Side-chain recognition in a minibinder designed against BkdR

The target was BkdR, a transcriptional regulator from Pseudomonadota, represented by a sequence that may cover only one domain. Its site combined a strand available for backbone pairing with neighbouring helices and loops that carried both nonpolar and acidic side chains.

Target sequence: MKLDQIDRRILSHLQENARITNAELAEKVGLSPTPCLRRLRRLEKEKVITGYRSDLDLEVLGLPVSVIILVKLDKEDDASLRAFEKSIAERPEVMECVLVTGKYDYFIKVVLPSLSAYEQFLSEGLLRTENIASIESSFTLRQVAKKGPLPSP

Starting design, 77 residues: SRSYTAEDEGKNRDDKLIVRLEKNPDGSWNLNILLIFRTIAGEVHKVDMRERLPSFDAMLAKFRGVMEYKDKYYVLE

Predicted complex (target, then binder):
């Protein structure tokens, strides 16, 4: 699917405020409401917009402990990687898991209610597989930046 | 626990907690903890612990002890 400039402006405004009304969005991009809604529905249907999520205050929700975990596996064959990935994907506390290059195999971000929960995540979520060679956990102090709209290419 | 996020008086970058775990072939664990925190009085404390522990459970007990030390020391200072 090829995006034109109006499509890109629709996406930009939605990333700033997903609760924007169709009437307001149409005005901002220079369309009447009907063609604006048609473009939006096409962007959703074509999976350019893959979903909608709220940003939430983790401390208010009782999840103040955020940890970046770098994991090195003992076995790096494809079956071992897939088994690890499957086990991690099932954990609700895991916000992100990325296969990376370098010294470690995975970058994992978790959000947790306490250090006790971190201990449980280690024992039950990571070390149960017996395929872990090493772990380095860095506890997040504060979030410096989290950008909304993507940069224009 | 809440003490790490609520008791972190520092908005500066000296405060940190890094935990490294390494499994040895004999089933023992290397535990490395680097903890830097600031007491209520503003004094900076550093724990740079490196221990080989015979089991995962022993490693968790040691980790918990370091965190309890931080909590105790933070309140008492």

In the starting design, the binder's first strand ran alongside the target's strand, with binder Leu17, Val19, Leu21 and Lys23 making backbone hydrogen bonds to target Phe139, Ser137, Ile135 and Ala133, respectively. The binder's second helix lay across the target's helical surface from Leu115 to Leu127.

All structures and outcomes came from comparing predicted complexes, and none was measured. Each mutation was made in the working design, the best binder up to that point, and was carried forward only if it ranked higher.

1. Leu17Ile altered a first-strand residue that both paired with the backbone of target Phe139 and rested against it. When the variant was set against the working design, its predicted binding was indistinguishable. Isoleucine preserved both interactions, which suggested that either isomer could serve here. Some contacts shifted elsewhere without net effect, and Leu17 was retained.

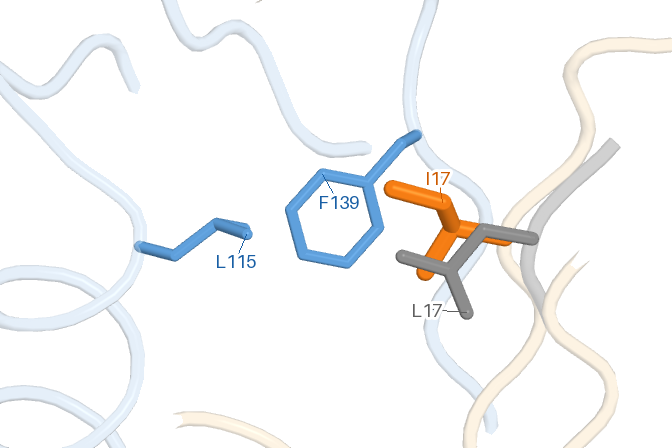
Leu17Ile near target Leu115 and Phe139, with the old side chain in gray, the new one in orange and target residues in blue. Here and below, any dashes link polar atoms that lie close in one sampled model; only those that persist from model to model count as bonds in the text.

2. Tyr4Phe removed the hydroxyl from a binder loop residue that had no stable contact with the target. The variant was no different from the working design in modelled binding. Phenylalanine also made no lasting contact, so the hydroxyl appeared to matter little to recognition. The mutation was set aside.

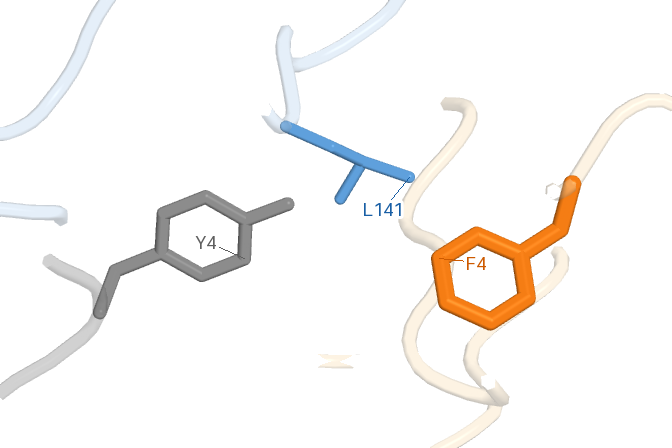
Tyr4Phe and target Leu141, with the old binder superimposed on the new pose.

3. Lys11Arg exchanged one basic side chain for another in a binder loop, where lysine only grazed target Arg142. Predicted affinity matched that of the working design, which stayed unchanged. The new arginine found no steady partner, consistent with a position at the margin of the interface.

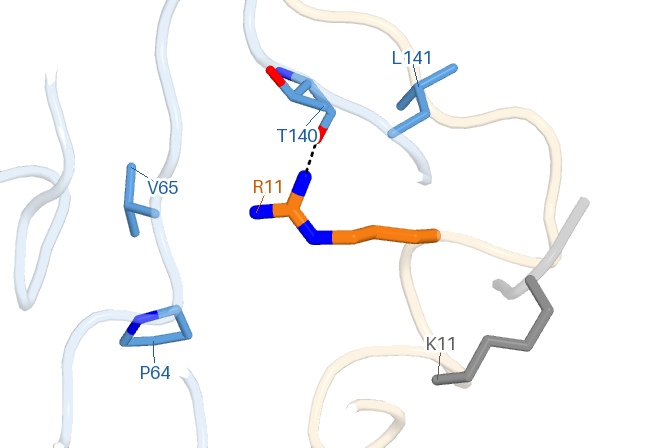
Lys11Arg near target Pro64, Val65, Thr140 and Leu141, with the old binder overlaid on the new pose.

4. Lys23Tyr replaced a first-strand lysine that formed a salt bridge with target Asp74, donated a hydrogen bond to the backbone of target Glu130 and paired with target Ala133. The binder with this mutation was predicted to underperform the working design and was not kept. It could not be placed on the target with confidence, so its contacts were unknown. A neutral ring cannot reproduce the salt bridge, and that loss may have loosened this end of the strand.

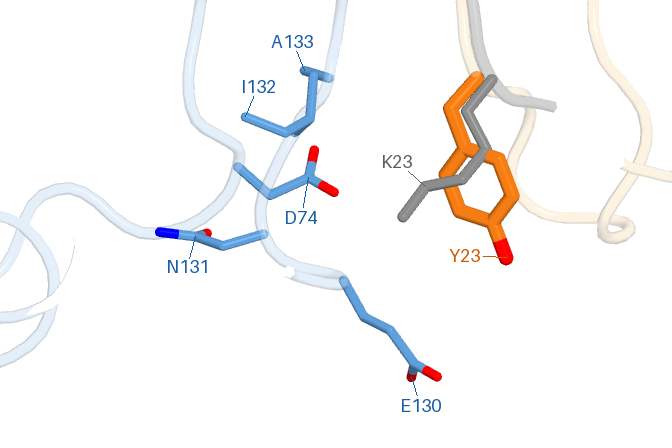
Lys23Tyr with target Asp74 and the segment from Glu130 to Ala133.

5. Leu21Pro changed a first-strand residue that lay against target Leu122 and Ile135 and shared backbone hydrogen bonding with the latter. After the mutation, computed affinity for the target was lower, and leucine stayed. No reliable pose emerged. Proline lacks an amide hydrogen and restricts the backbone, so it probably disturbed the pairing strand while also removing nonpolar surface.

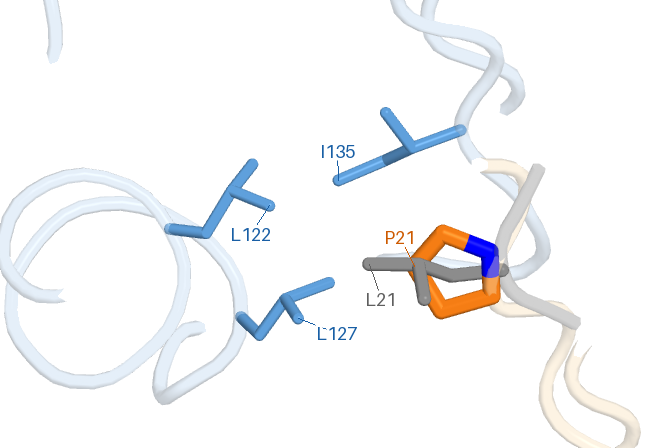
Leu21Pro with target Leu122, Leu127 and Ile135.

6. Arg20Val removed a first-strand arginine that leaned on target Glu136 and formed a salt bridge with it. By the model's reckoning, the variant was as good a binder as the working design. Valine still touched Glu136, although it had no charge to offer. The salt bridge therefore seemed to contribute little overall, as is common for ion pairs that compete with water. Arg20 remained.

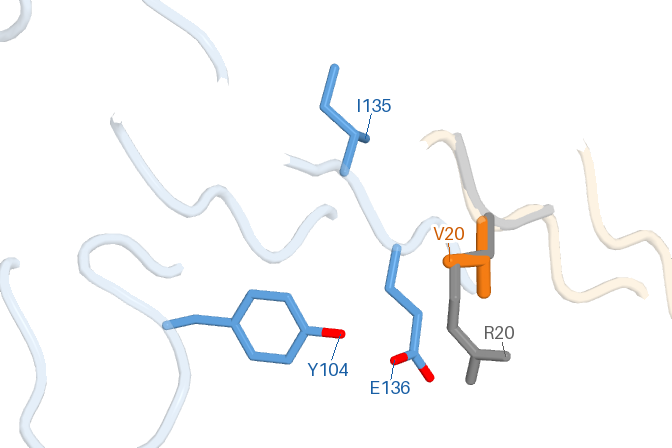
Arg20Val with target Tyr104, Ile135 and Glu136.

7. Phe56Lys put a charged chain into the binder's second helix, in place of a ring that contacted target Leu122, Ser123 and Leu127. Compared with the working design, the variant showed superior predicted binding. Lys56 formed a salt bridge with target Glu130 and a hydrogen bond to the backbone of target Leu127, while binder Trp29 gained contact with target Ile132. Where the target's helix gave way to an acidic loop, these interactions apparently outweighed the lost aromatic packing. The variant became the working design.

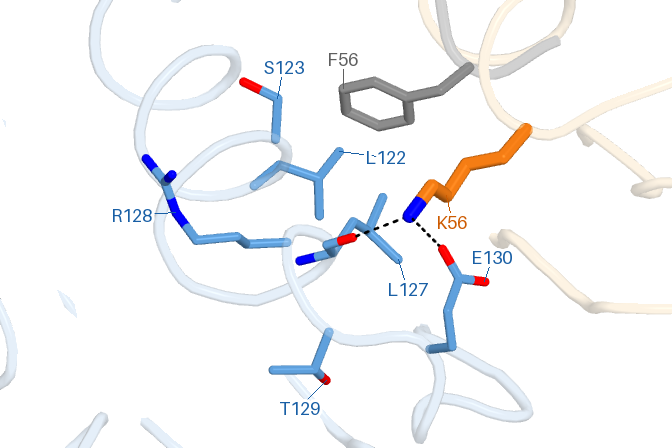
Phe56Lys with target Leu122, Ser123 and the segment from Leu127 to Glu130.

8. Val19Tyr enlarged a first-strand residue whose only steady interaction was backbone pairing with target Ser137. The variant was predicted to be a weaker binder than the working design and was dropped. Tyrosine kept the pairing and reached target Tyr118 and Phe139, but binder Leu60 lost contact with target Leu127. The large ring may have gained its contacts at the expense of the neighbouring helix's fit.

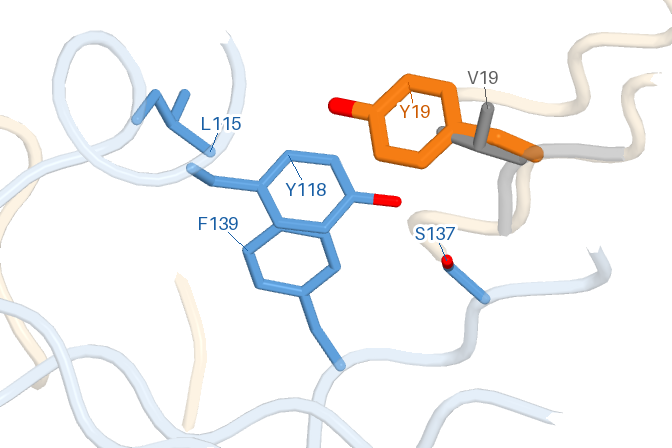
Val19Tyr with target Leu115, Tyr118, Ser137 and Phe139.

9. Arg20Thr returned to the binder arginine, which in the working design formed a salt bridge with target Glu136 but also lay near the like charge of target Lys103. Expected affinity was level with that of the working design, so arginine stayed. Threonine only brushed target Ile135 and Glu136. Losing an attraction and a repulsion together may have left the balance unchanged, in keeping with the earlier tolerance of valine.

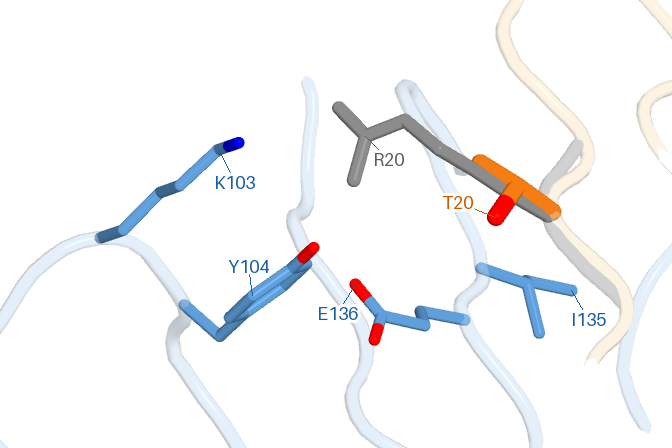
Arg20Thr with target Lys103, Tyr104, Ile135 and Glu136.

10. Leu21Pro was tried again, now in the binder carrying Lys56, where leucine still contacted target Leu122 and Ile135. The proline variant underperformed the working design in the prediction and was discarded. This time a pose was available, in which proline touched Ile135 and kept a backbone hydrogen bond to it, presumably through its own carbonyl. It no longer reached Leu122, and binder Trp29 and Leu60 lost contact with target Ile132 and Leu127, respectively. The disturbance thus seemed to spread beyond the strand.

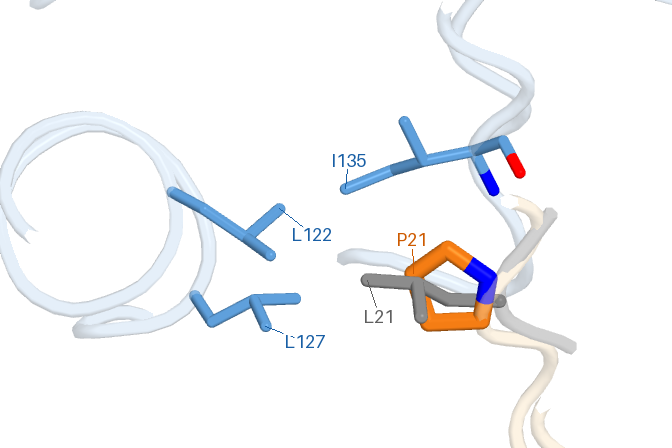
Leu21Pro with target Leu122, Leu127 and Ile135 drawn nearby.

11. Lys16Arg altered a first-strand residue that had no persistent contact with the target. After the mutation, predicted affinity was the same, and lysine was retained. Arginine likewise engaged nothing steadily, so an exchange that preserved the charge probably left the interface little to respond to.

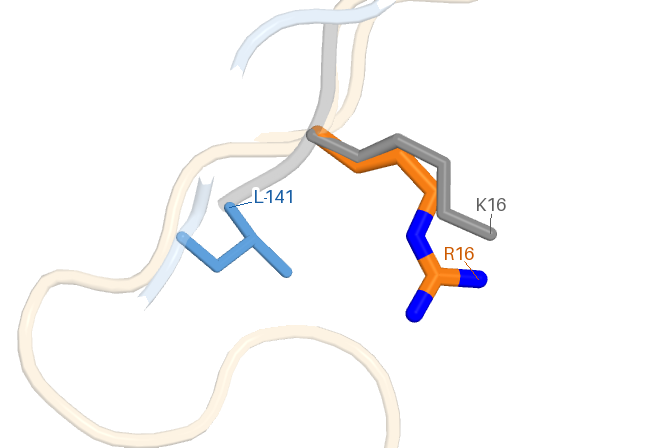
Lys16Arg with target Leu141.

12. Val19Ile added one carbon to the binder valine that paired with the backbone of target Ser137. The model rated the variant as good a binder as the working design. Isoleucine maintained the pairing and touched target Tyr118 and Phe139 without costing contacts elsewhere. Like valine, it branches at the beta carbon and suits a strand, which may explain the tolerance. The added packing brought no clear gain, and Val19 stayed.

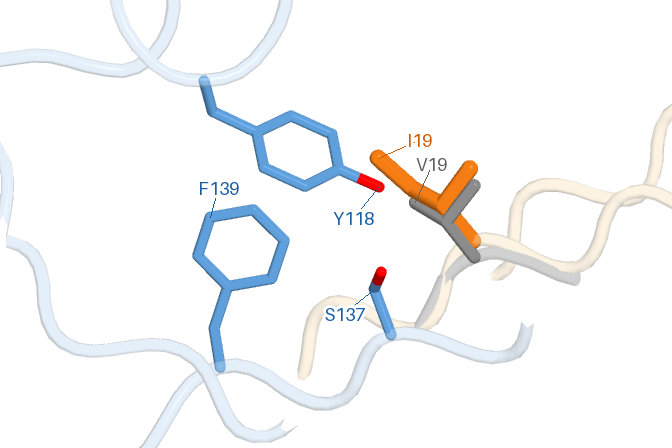
Val19Ile with target Tyr118, Ser137 and Phe139.

13. Val19Lys introduced a charge at the same position opposite target Ser137. Set against the working design, the variant was inferior in computed binding and was not adopted. Lysine kept the backbone pairing and contacted target Phe139. Elsewhere, binder Leu21 parted from target Leu122, and binder Asp71 gained a hydrogen bond to the backbone of target Leu115. A flexible, charged chain was probably a poor substitute for valine in these aromatic surroundings.

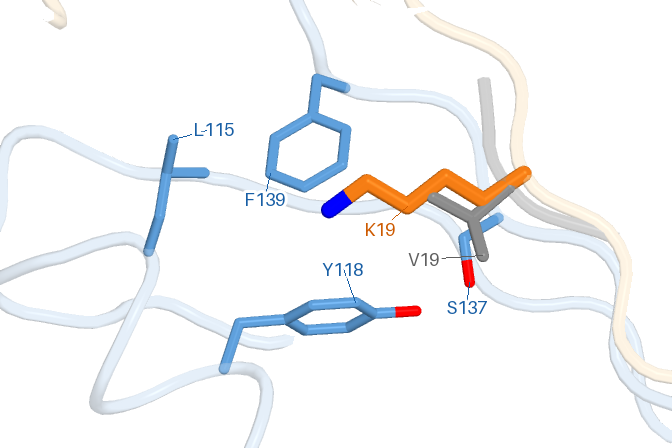
Val19Lys with target Leu115, Tyr118, Ser137 and Phe139.

14. Phe63Leu shrank a second-helix side chain that rested on target Tyr118, Glu119 and Leu122. The variant was modelled as a stronger binder than the working design and replaced it. Leucine kept the contacts with Tyr118 and Glu119, although neither it nor binder Leu21 now touched Leu122. Farther along the helix, binder Met67 reached target Tyr118, and binder Asp71 formed hydrogen bonds to the backbone of target Leu115 and Ser116. The smaller side chain may have let that end of the helix settle closer to the target.

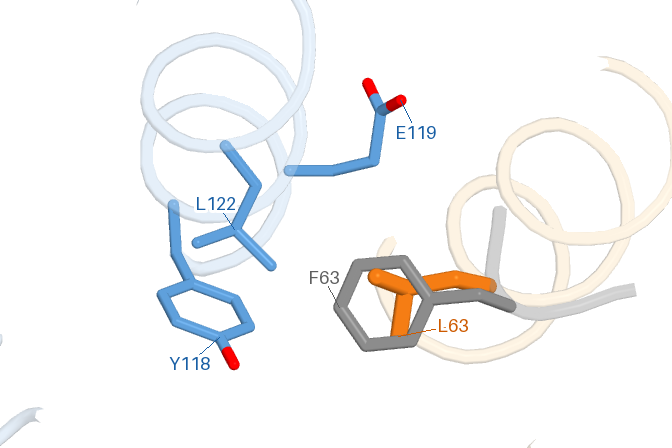
Phe63Leu with target Tyr118, Glu119 and Leu122.

15. Leu76Asn placed a polar amide in the binder's fourth strand, where leucine had no regular partner on the target. Computed affinity matched that of the working design, and leucine was kept. Asparagine made no steady contact either, suggesting that this position contributed little to the interface in that design.

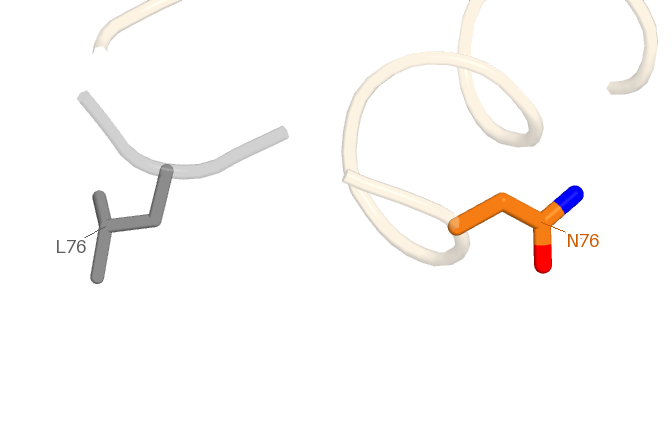
Leu76Asn with the old binder overlaid on the new pose and no target residue near enough to draw.

16. Leu21Tyr put an aromatic ring in place of the first-strand leucine that paired with target Ile135 and lay against it. The resulting binder was predicted to underperform the working design by a wide margin and was rejected. Its pose was too uncertain for contacts to be assigned. Tyrosine is generally comfortable in strands, so a plausible cause was that its bulk and hydroxyl did not fit between the target's strand and helix.

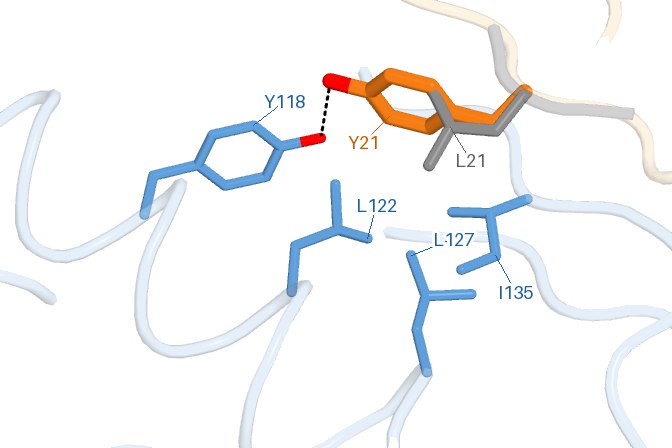
Leu21Tyr with target Tyr118, Leu122, Leu127 and Ile135.

17. Val19Leu changed a binder valine that by now touched target Tyr118 as well as pairing with target Ser137. After the mutation, expected affinity was lower, and valine remained. Leucine kept both interactions, but binder Met67 lost its contact with Tyr118. Since the equally large isoleucine had been tolerated in an earlier working design, shape seemed more important than size alone: leucine, lysine and tyrosine all lack a branch at the beta carbon.

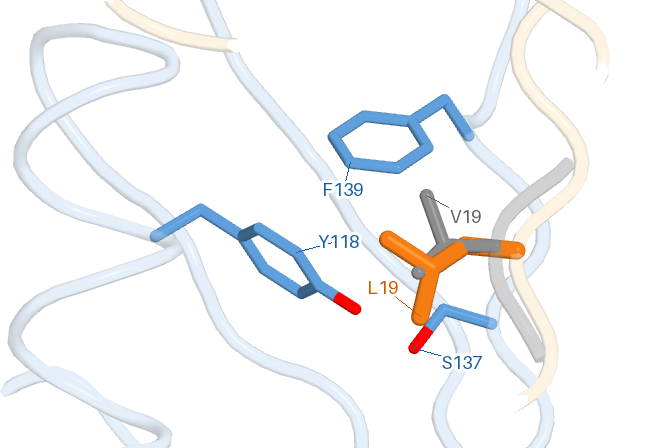
Val19Leu with target Tyr118, Ser137 and Phe139.

18. Lys11Ala shortened the binder loop lysine, which at this stage made only glancing contact with target Leu141. By the model's estimate, the variant bound as well as the working design, which was left as it was. Alanine had no stable contact. Together with the arginine result, this suggested that neither length nor positive charge was needed here.

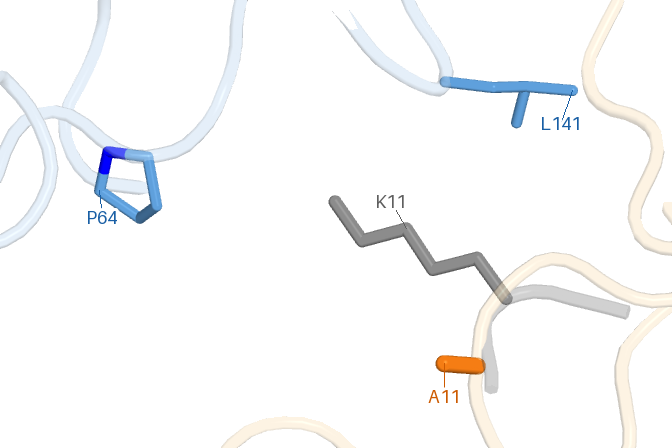
Lys11Ala with target Pro64 and Leu141.

19. Asp14Ile replaced an acidic residue early in the binder's first strand that had no steady contact with the target. Against the working design, the variant's predicted binding was superior, and the mutation was adopted. Isoleucine itself only skimmed target Leu115 and Leu141. Binder Leu17 regained backbone pairing with target Phe139 and binder Leu76 met target Val65, while binder Leu17 and Lys70 lost contact with target Leu115. The new side chain's own contacts hardly explained the gain, but its greater preference for strands may have steadied the pairing edge.

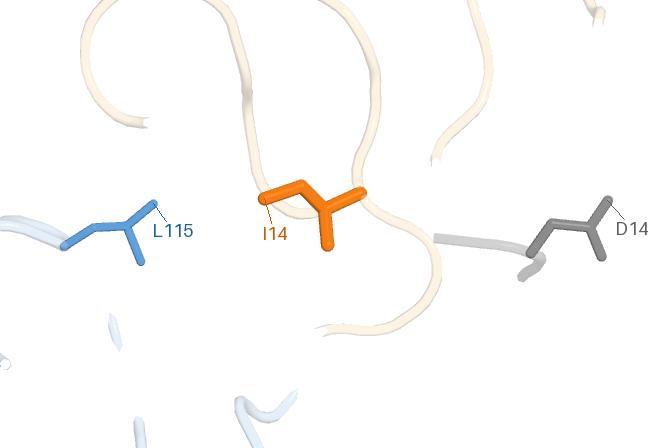
Asp14Ile and target Leu115, with the old binder superimposed on the new pose.

The best design of the series was Asp14Ile/Phe56Lys/Phe63Leu. It ranked far above the starting design in predicted binding, and its interface was modelled with confidence.

Final design: SRSYTAEDEGKNRIDKLIVRLEKNPDGSWNLNILLIFRTIAGEVHKVDMRERLPSKDAMLAKLRGVMEYKDKYYVLE

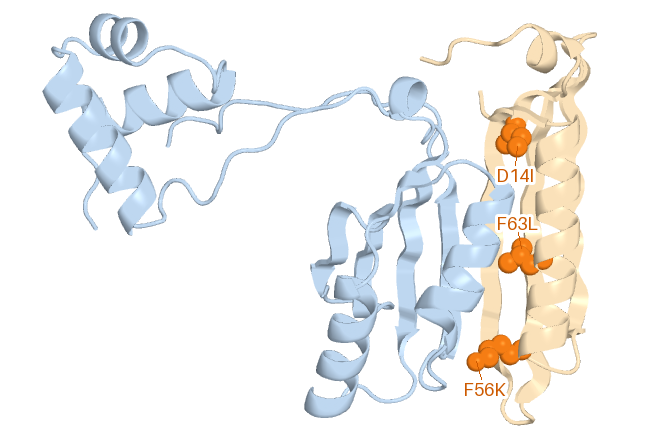
The final complex, with the target in pale blue, the binder in pale orange and the side chains of Asp14Ile/Phe56Lys/Phe63Leu as orange spheres.

For this target, the predictions favored a binder strand paired with target Ala133 to Phe139 through binder positions 17, 19, 21 and 23. Position 17 accepted leucine or isoleucine, and position 19 did best with beta-branched valine or isoleucine. Leucine was preferred at 21, against target Ile135, and lysine at 23, within reach of target Asp74. Earlier in the strand, isoleucine was favored over aspartate at 14.

On the binder's helix, the predictions favored lysine at 56, near the backbone of target Leu127, and leucine at 63, each over phenylalanine. The Lys56 salt bridge did not persist in the final model, whereas its hydrogen bond did. Binder Trp29, Leu60 and Met67 supplied further packing, Arg64 paired with target Glu119, and binder Asp71 bonded to target Leu115 and Ser116, although these positions were never varied.

The substitutions to avoid, by the same predictions, were proline or tyrosine at binder position 21, tyrosine at 23, and tyrosine, lysine or leucine at 19. Those tried at 4, 11, 16, 20 and 76 made little difference. Overall, the models favored side chains that appeared to let strand and helix seat together, and extra contacts at a single position did not assure a better design.